Side-chain substitutions in a minibinder against a DUF2577 domain-containing protein

The target was a DUF2577 domain-containing protein, and the starting design was a helical minibinder of 65 residues. All structures and binding effects described here came from computation, not from measurement.

Target sequence: MANNTPEESTSIKGLFQGLIPDACGVIQGTVTSVSPLSILVVNDEKLTLNASILIVPKHLTDYTATVDIVQGKGSVNSKTATDGGHTHKYNGNTENGGEPDHNHGYKGTTEETKHSHSLASFNIYKATMTVYNALKVGEKVHLLSFDNGKKYYVLDRVV

Starting design: SFSFLLYDENLKAIIILFRELVKAAKERGKSLDKLKKLFRIVLDESGYDVDDKTFEELFDYVANN

Predicted complex (target, then binder):
Amino acid sequence: MANNTPEESTSIKGLFQGLIPDACGVIQGTVTSVSPLSILVVNDEKLTLNASILIVPKHLTDYTATVDIVQGKGSVNSKTATDGGHTHKYNGNTENGGEPDHNHGYKGTTEETKHSHSLASFNIYKATMTVYNALKVGEKVHLLSFDNGKKYYVLDRVV
Amino acid sequence: SFSFLLYDENLKAIIILFRELVKAAKERGKSLDKLKKLFRIVLDESGYDVDDKTFEELFDYVANN
């Protein structure tokens, strides 16, 4: 549920606010292709921006980060696979009884019991995390036009 | 030294952008403090890891050219 423009995205636009001249305006476009990236300007049906004139910030790409995963106060709500089943053999004799006096041997095997283990907590250091946040066809973005309309900076998604 | 960075096409475009913003700020009598902060953010978002000395040199290049 990320259809709301976060304060961070508005903050980037806010940092540009009041500094953008009219010739360096903020426009809206729709992503029409992603390999290569192509964006159609909303108010100009014939203006398609190709990748060579687009600057895309890292947070609008699929990118990797190195992270530590530390499960200090949380729990891992996961289990190992169910395995390790075992049984127990038993045998013995009844007490003597009856006429004539006798006993009976018995033996068997308990039902198989399988188990799993909950993972308590773990730490992973210097793990590689992939953030899948690249632009997709049909998404709308705000763009900053500059260099007399020759270059465009992708500010963020429009929600 | 940042001179080799000036051959990077994306960095050239970012420099052009910020020169336009600096020009607009100067014409309106505005401080460049917010632009300098924004320049660092945009460089980081574009994958440029520049130390403070190189950043100051880059911004001086942008602001004075």

The binder met the target through its second and third helices. On helix 2, A13, I16, L17 and E20 gathered around target F146, with L17 also reaching L144 and Y153. Farther along, L21 lay against target F16 and I20, and A24 against P21. On helix 3, L35 touched target L19, L38 covered L15 and F16, and V42 rested on Y153. Binder E45 anchored this largely hydrophobic face to the target loop running from P57 to H59. Each trial was built on and compared with the reference, meaning the best design up to that point.

Trial 1. E20Q on the binder lowered predicted binding relative to the reference. In helix 2, E20 had lain against target F146 and hydrogen-bonded to the backbone of D147, despite sitting near that residue's negative charge. The glutamine variant could not be placed reliably. A carboxylate generally accepts hydrogen bonds more strongly than an amide, so the backbone bond may have been worth more than relief from repulsion.

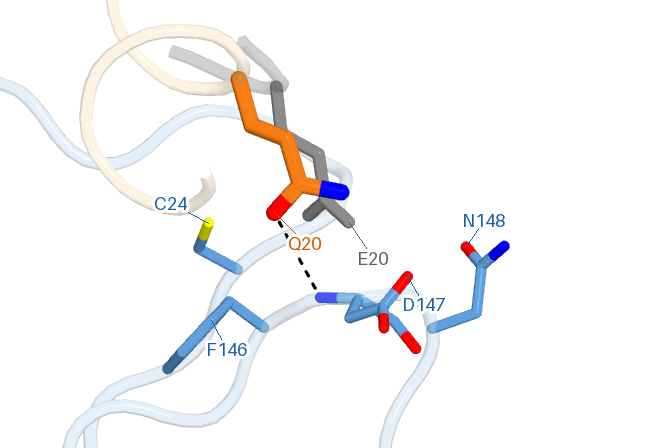
E20Q beside target F146 and D147, with the old side chain gray, the new one orange and target residues blue. Here and below, any dashes link polar atoms that lie close in one sampled model; the description keeps to bonds found in a majority of the models.

Trial 2. In the G47N variant, the predicted interaction with the target was strengthened. The glycine, in the loop after helix 3, had made no lasting contact, whereas asparagine grazed target K58. The binder also shifted, and its L21 left target F16. So light a new contact hardly explained the gain, which may have involved the altered seating. G47N was carried forward.

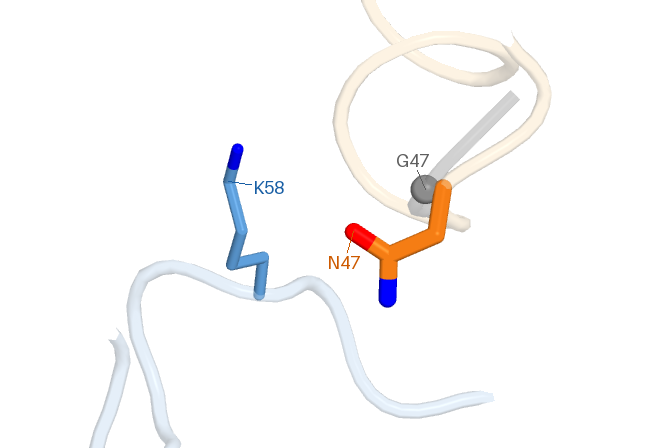
G47N with target K58.

Trial 3. The predicted affinity conferred by L35F and V42I trailed that of the reference by a wide margin. Both positions lay in helix 3, where L35 now had no regular partner and V42 rested on target Y153. No dependable binding arrangement emerged. Both substitutions added bulk, and crowding near Y153 was plausible, but their effects could not be separated.

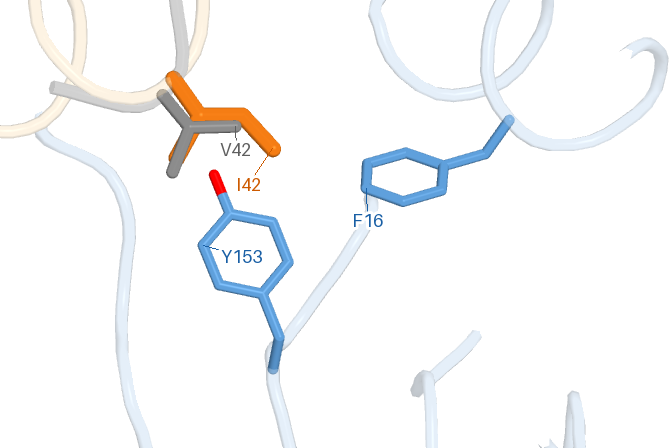
V42I with target F16 and Y153.

Trial 4. When E20Y and L35V were tried, binding dropped sharply in the model. The tyrosine lay against target C24, giving up the glutamate's contact with F146 and its bond to the D147 backbone. V35 reached target L19, and binder L17 and L21 gained contact with the target helix bearing F16. However, binder I16 lost F146 and L17 lost Y153. The new packing apparently did not repay the loosened hold around F146.

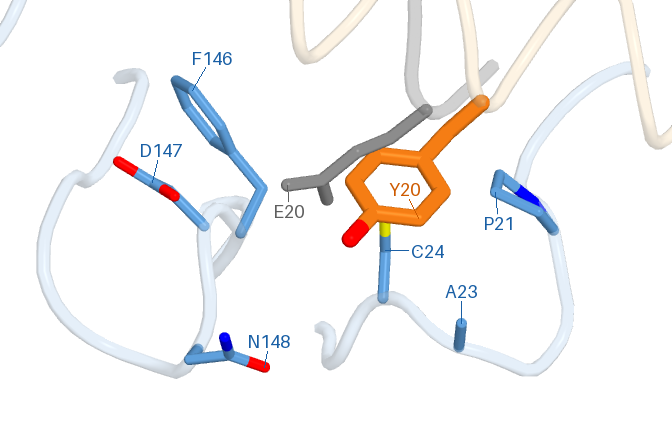
E20Y with target C24, F146 and D147.

Trial 5. Computationally, the binder carrying I16M and E45T bound far less favorably than the reference. Binder I16 had contacted target F146 and D147, while E45 had lain along P57 and H59, hydrogen-bonding to H59 and to the loop backbone. The variant's position was left uncertain. Threonine was probably too short to reproduce that network, although the more flexible methionine could also have contributed.

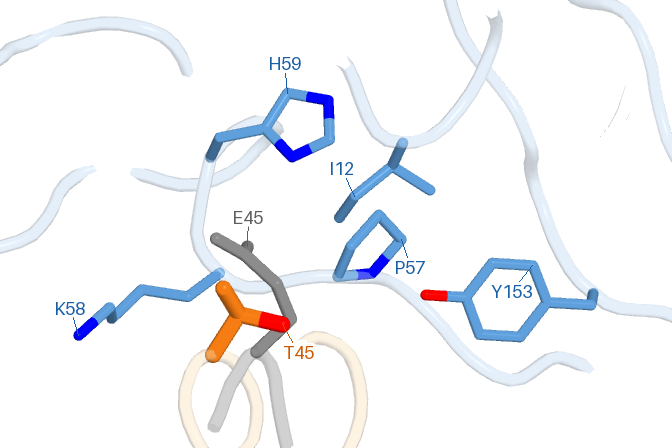
E45T, laid onto the reference pose, with target P57, K58 and H59.

Trial 6. For L35P with S46N, the model indicated improved binding. Proline, early in helix 3, settled against target L19, where leucine had lacked a stable contact. At the other end of the helix, serine had only brushed target I55, whereas the longer asparagine hydrogen-bonded to Y153, whose hydroxyl suits a polar partner. Binder L17 and L21 also gained F16, and L21 gained L19. Similar packing had appeared in trial 4, so the new bond and the preserved hold on F146 may have made the difference. Both substitutions were carried forward, with neither tested alone.

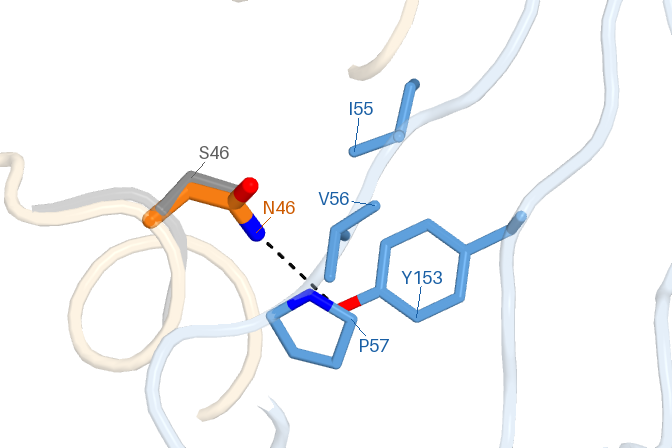
S46N with target I55 and Y153.

Trial 7. I16L and E20F on the binder brought predicted binding far below that of the reference. Leucine kept the contact with target D147 but lost F146. Phenylalanine, which has no side-chain hydrogen-bonding group, gave up the bond to the D147 backbone and found no consistent partner. Withdrawal of both helix 2 positions from F146, together with the lost bond, probably accounted for the decline.

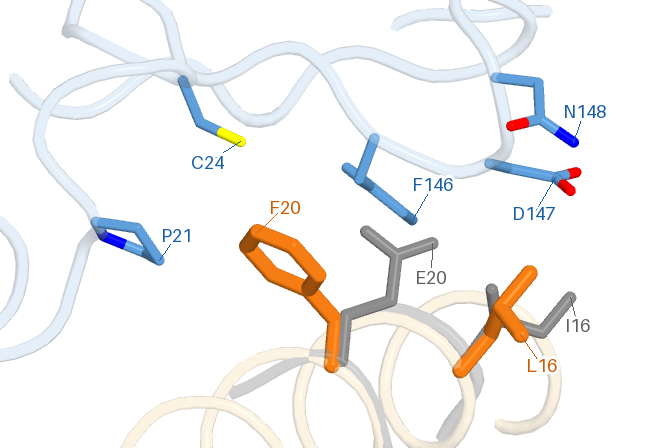
E20F and I16L with target F146, D147 and N148.

Trial 8. In the variant with A13F and V42F, the predicted interaction was greatly weakened. Binder A13 had fitted against target F146 and K151, and V42 against F16 and Y153. With both replaced, the model gave no trustworthy complex. Small side chains already reached the target at these sites, so either ring may have been too large for the space.

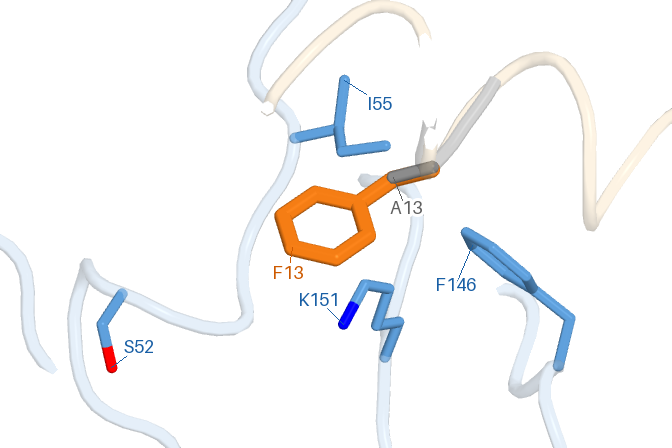
A13F, laid onto the reference pose, with target I55, F146 and K151.

Trial 9. The predicted affinity conferred by E20N and V42A fell short of the reference. The shorter asparagine lost the backbone bond and only skimmed target P21, C24, F146 and D147. Alanine lost target F16 and scarcely reached Y153. Binder F18 and K34 picked up target F16 and L19, respectively, but this apparently did not compensate for shortening two well-seated side chains.

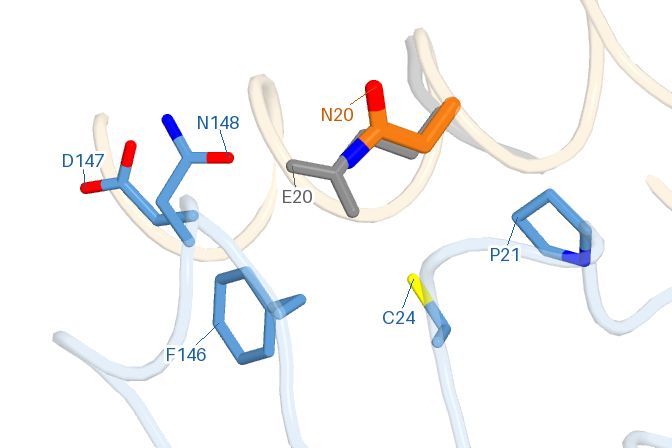
E20N with target P21, C24, F146 and D147.

Trial 10. With E20Q and A24F, modelled binding dropped steeply. Glutamine touched target C24 in place of F146 and the D147 backbone. The helix 2 alanine had sat against target P21, but phenylalanine held no lasting contact. The binder shifted, separating its L21 and L38 from target F16 and its P35 from L19. E20Q had already been unfavorable alone, and the bulky ring may have further disturbed the fit.

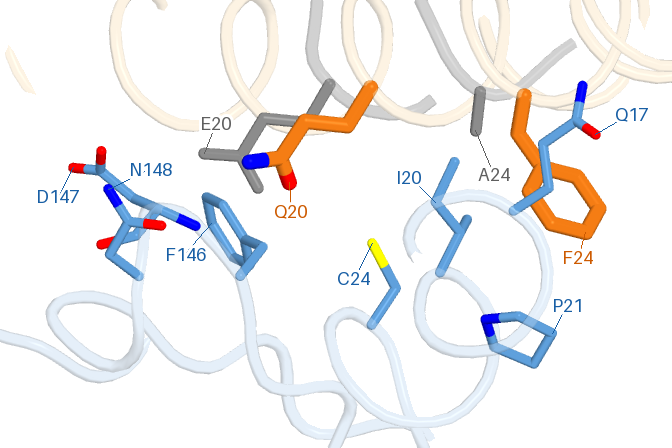
E20Q and A24F with target P21, C24, F146 and D147.

Trial 11. Computationally, the binder carrying E45Y compared very unfavorably with the reference. The glutamate had contacted target I12, P57 and H59, and its side chain and main chain had shared in a hydrogen-bond network with K58 and H59. The tyrosine variant could not be positioned with confidence. This single substitution established the position's sensitivity in the model. Like threonine, tyrosine probably lacked the shape and accepting oxygens that suited the loop.

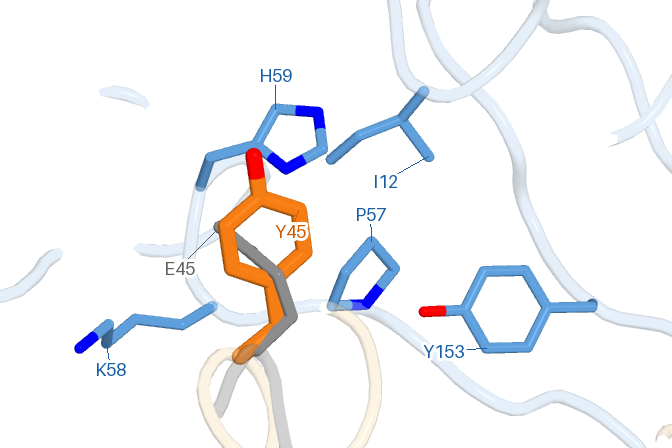
E45Y, laid onto the reference pose, with target I12, P57, K58 and H59.

Trial 12. For K34Y with V42Y, the model indicated severely impaired binding. Binder K34, in helix 3, had formed a salt bridge with target E7, while V42 had nestled against F16 and Y153. No reliable complex was obtained. Loss of the charge pair and crowding at position 42 were both possible causes, the latter consistent with the earlier enlargements there.

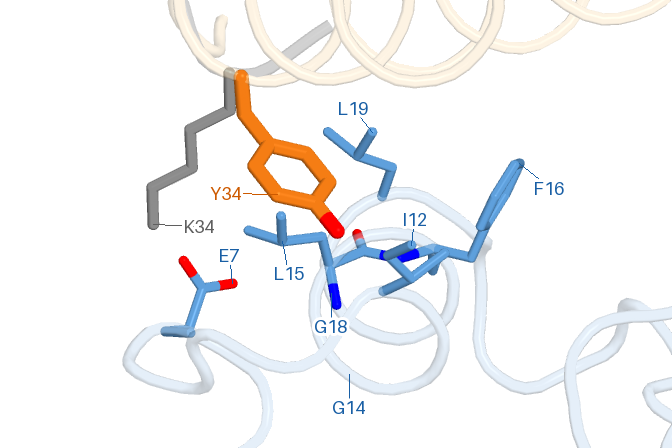
K34Y, laid onto the reference pose, with target E7, L15 and L19.

Trial 13. L17E and N46G on the binder sent predicted binding far below the reference. Binder L17 had occupied the aromatic patch of target F16, F146 and Y153, and N46 had hydrogen-bonded to Y153. The variant had no well-defined placement. Burying a carboxylate among aromatic rings is costly, and glycine both removed the bonding side chain and favored helix less, so either could have been responsible.

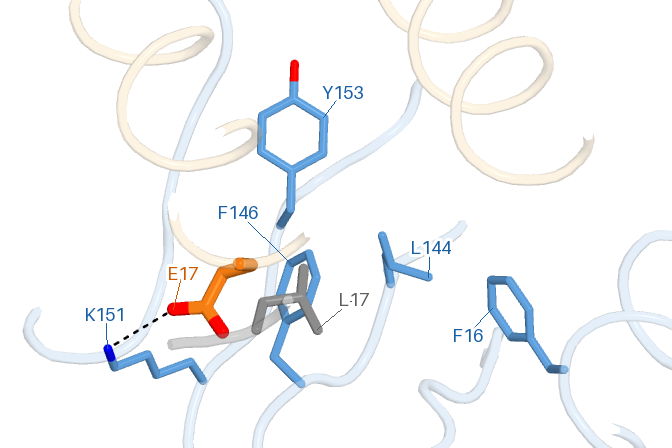
L17E with target F16, L144, F146 and Y153.

Trial 14. In the variant with L21I and I41V, the predicted interaction was strengthened. In helix 2, isoleucine kept target F16 and exchanged L19 for P21. In helix 3, the smaller valine met target L15 instead of I12. Binder R28 gained a salt bridge with target D22 and K34 came against L19, while E20 lost F146 but kept its backbone bond. These modest changes of shape may have seated the helices better, though neither was isolated. Both were carried forward.

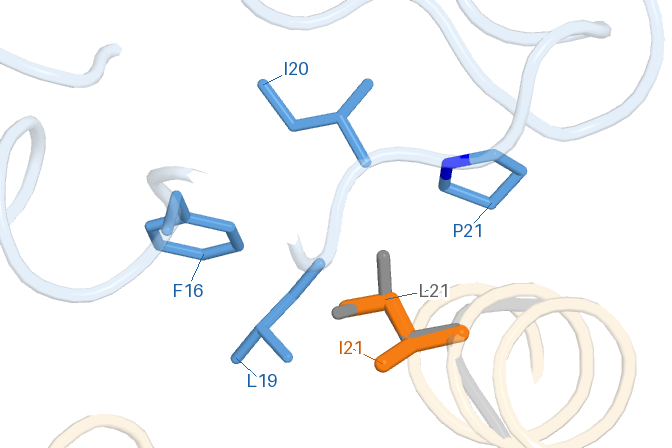
L21I with target F16, L19, I20 and P21.

Trial 15. The predicted affinity conferred by K30R roughly equalled that of the reference. Neither side chain engaged the target consistently from the loop between helices 2 and 3. Exchanging positive residues outside the contact surface presumably changed little, and the reference was retained.

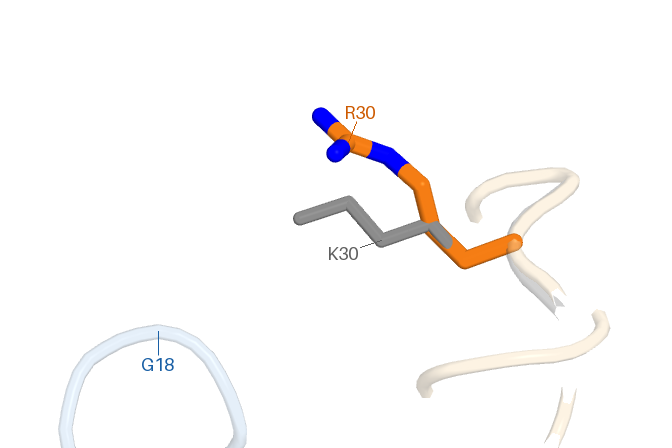
K30R with target G18.

Trial 16. When Y7Q and A13S were tried, modelled binding held about steady. Position 7, in helix 1, had no stable target contact before or after. Serine kept alanine's contacts with target I55 and K151 but lost F146, suggesting that another small residue could fit there. The substitutions were not carried forward.

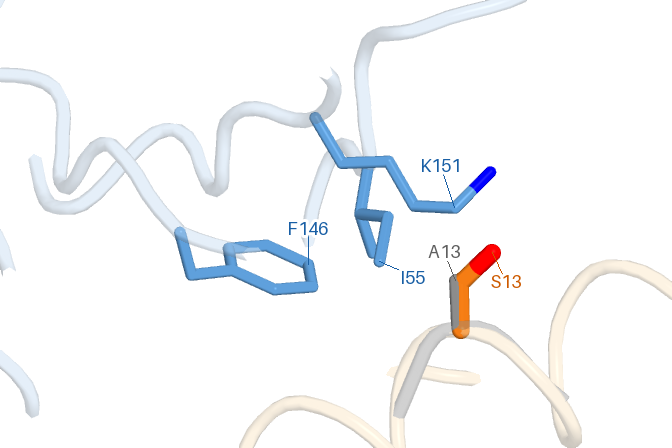
A13S with target I55, F146 and K151.

Trial 17. Computationally, the binder carrying L17F bound much less favorably than the reference. Leucine had fitted among target F16, L144, F146 and Y153. The variant adopted a different pose, with F17 against target S145, N148 and G149 and a backbone hydrogen bond to Y152. The original site apparently could not accommodate the rigid ring, so hydrophobicity alone was not enough.

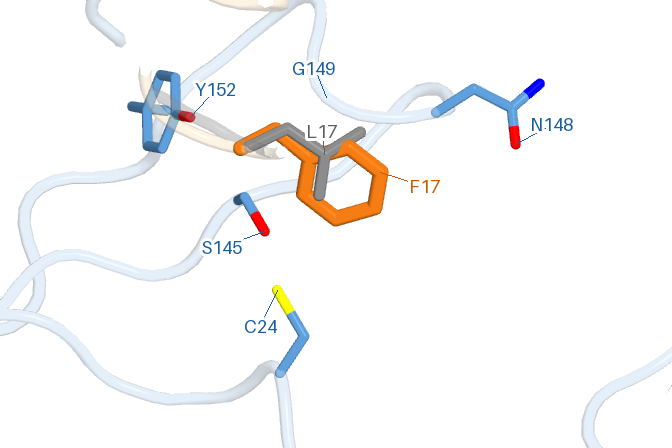
L17F, with the old binder laid onto the new pose, beside target S145, N148, G149 and Y152.

The best design overall was that of trial 14, carrying L21I, L35P, I41V, S46N and G47N. Its predicted binding was far better than that of the starting design, and its interface was modelled with confidence.

Final design: SFSFLLYDENLKAIIILFREIVKAAKERGKSLDKPKKLFRVVLDENNYDVDDKTFEELFDYVANN

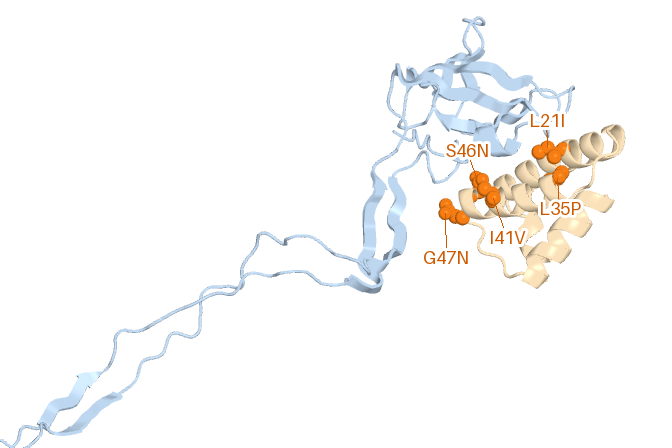
The final complex, with the target pale blue, the binder pale orange and side chains that differ from the start as orange spheres.

The predictions favored a binder that covered the target's hydrophobic surface with closely fitted aliphatic side chains. Binder L17 and V42 met the patch around target F16 and Y153, with L17, I16 and a small residue at 13 surrounding F146. Binder I21, P35, L38 and V41 covered target L15, F16 and L19, and a small A24 lay against P21. Around this core, the favored polar residues were glutamate at 20 for the D147 backbone, glutamate at 45 for the K58 and H59 loop, asparagine at 46 for Y153, arginine at 28 for D22 and asparagine in the loop at 47.

The clearest things to avoid, each tested alone, were an aromatic ring at binder position 17 or 45 and neutralizing E20 to glutamine, however unpromising its acidic neighbor looked. Paired substitutions also argued, less directly, against bulk at 13 and 24, charge at 17, and replacing I16 or V42. The changes tried at 7 and 30, away from the contact surface, left predicted binding about the same.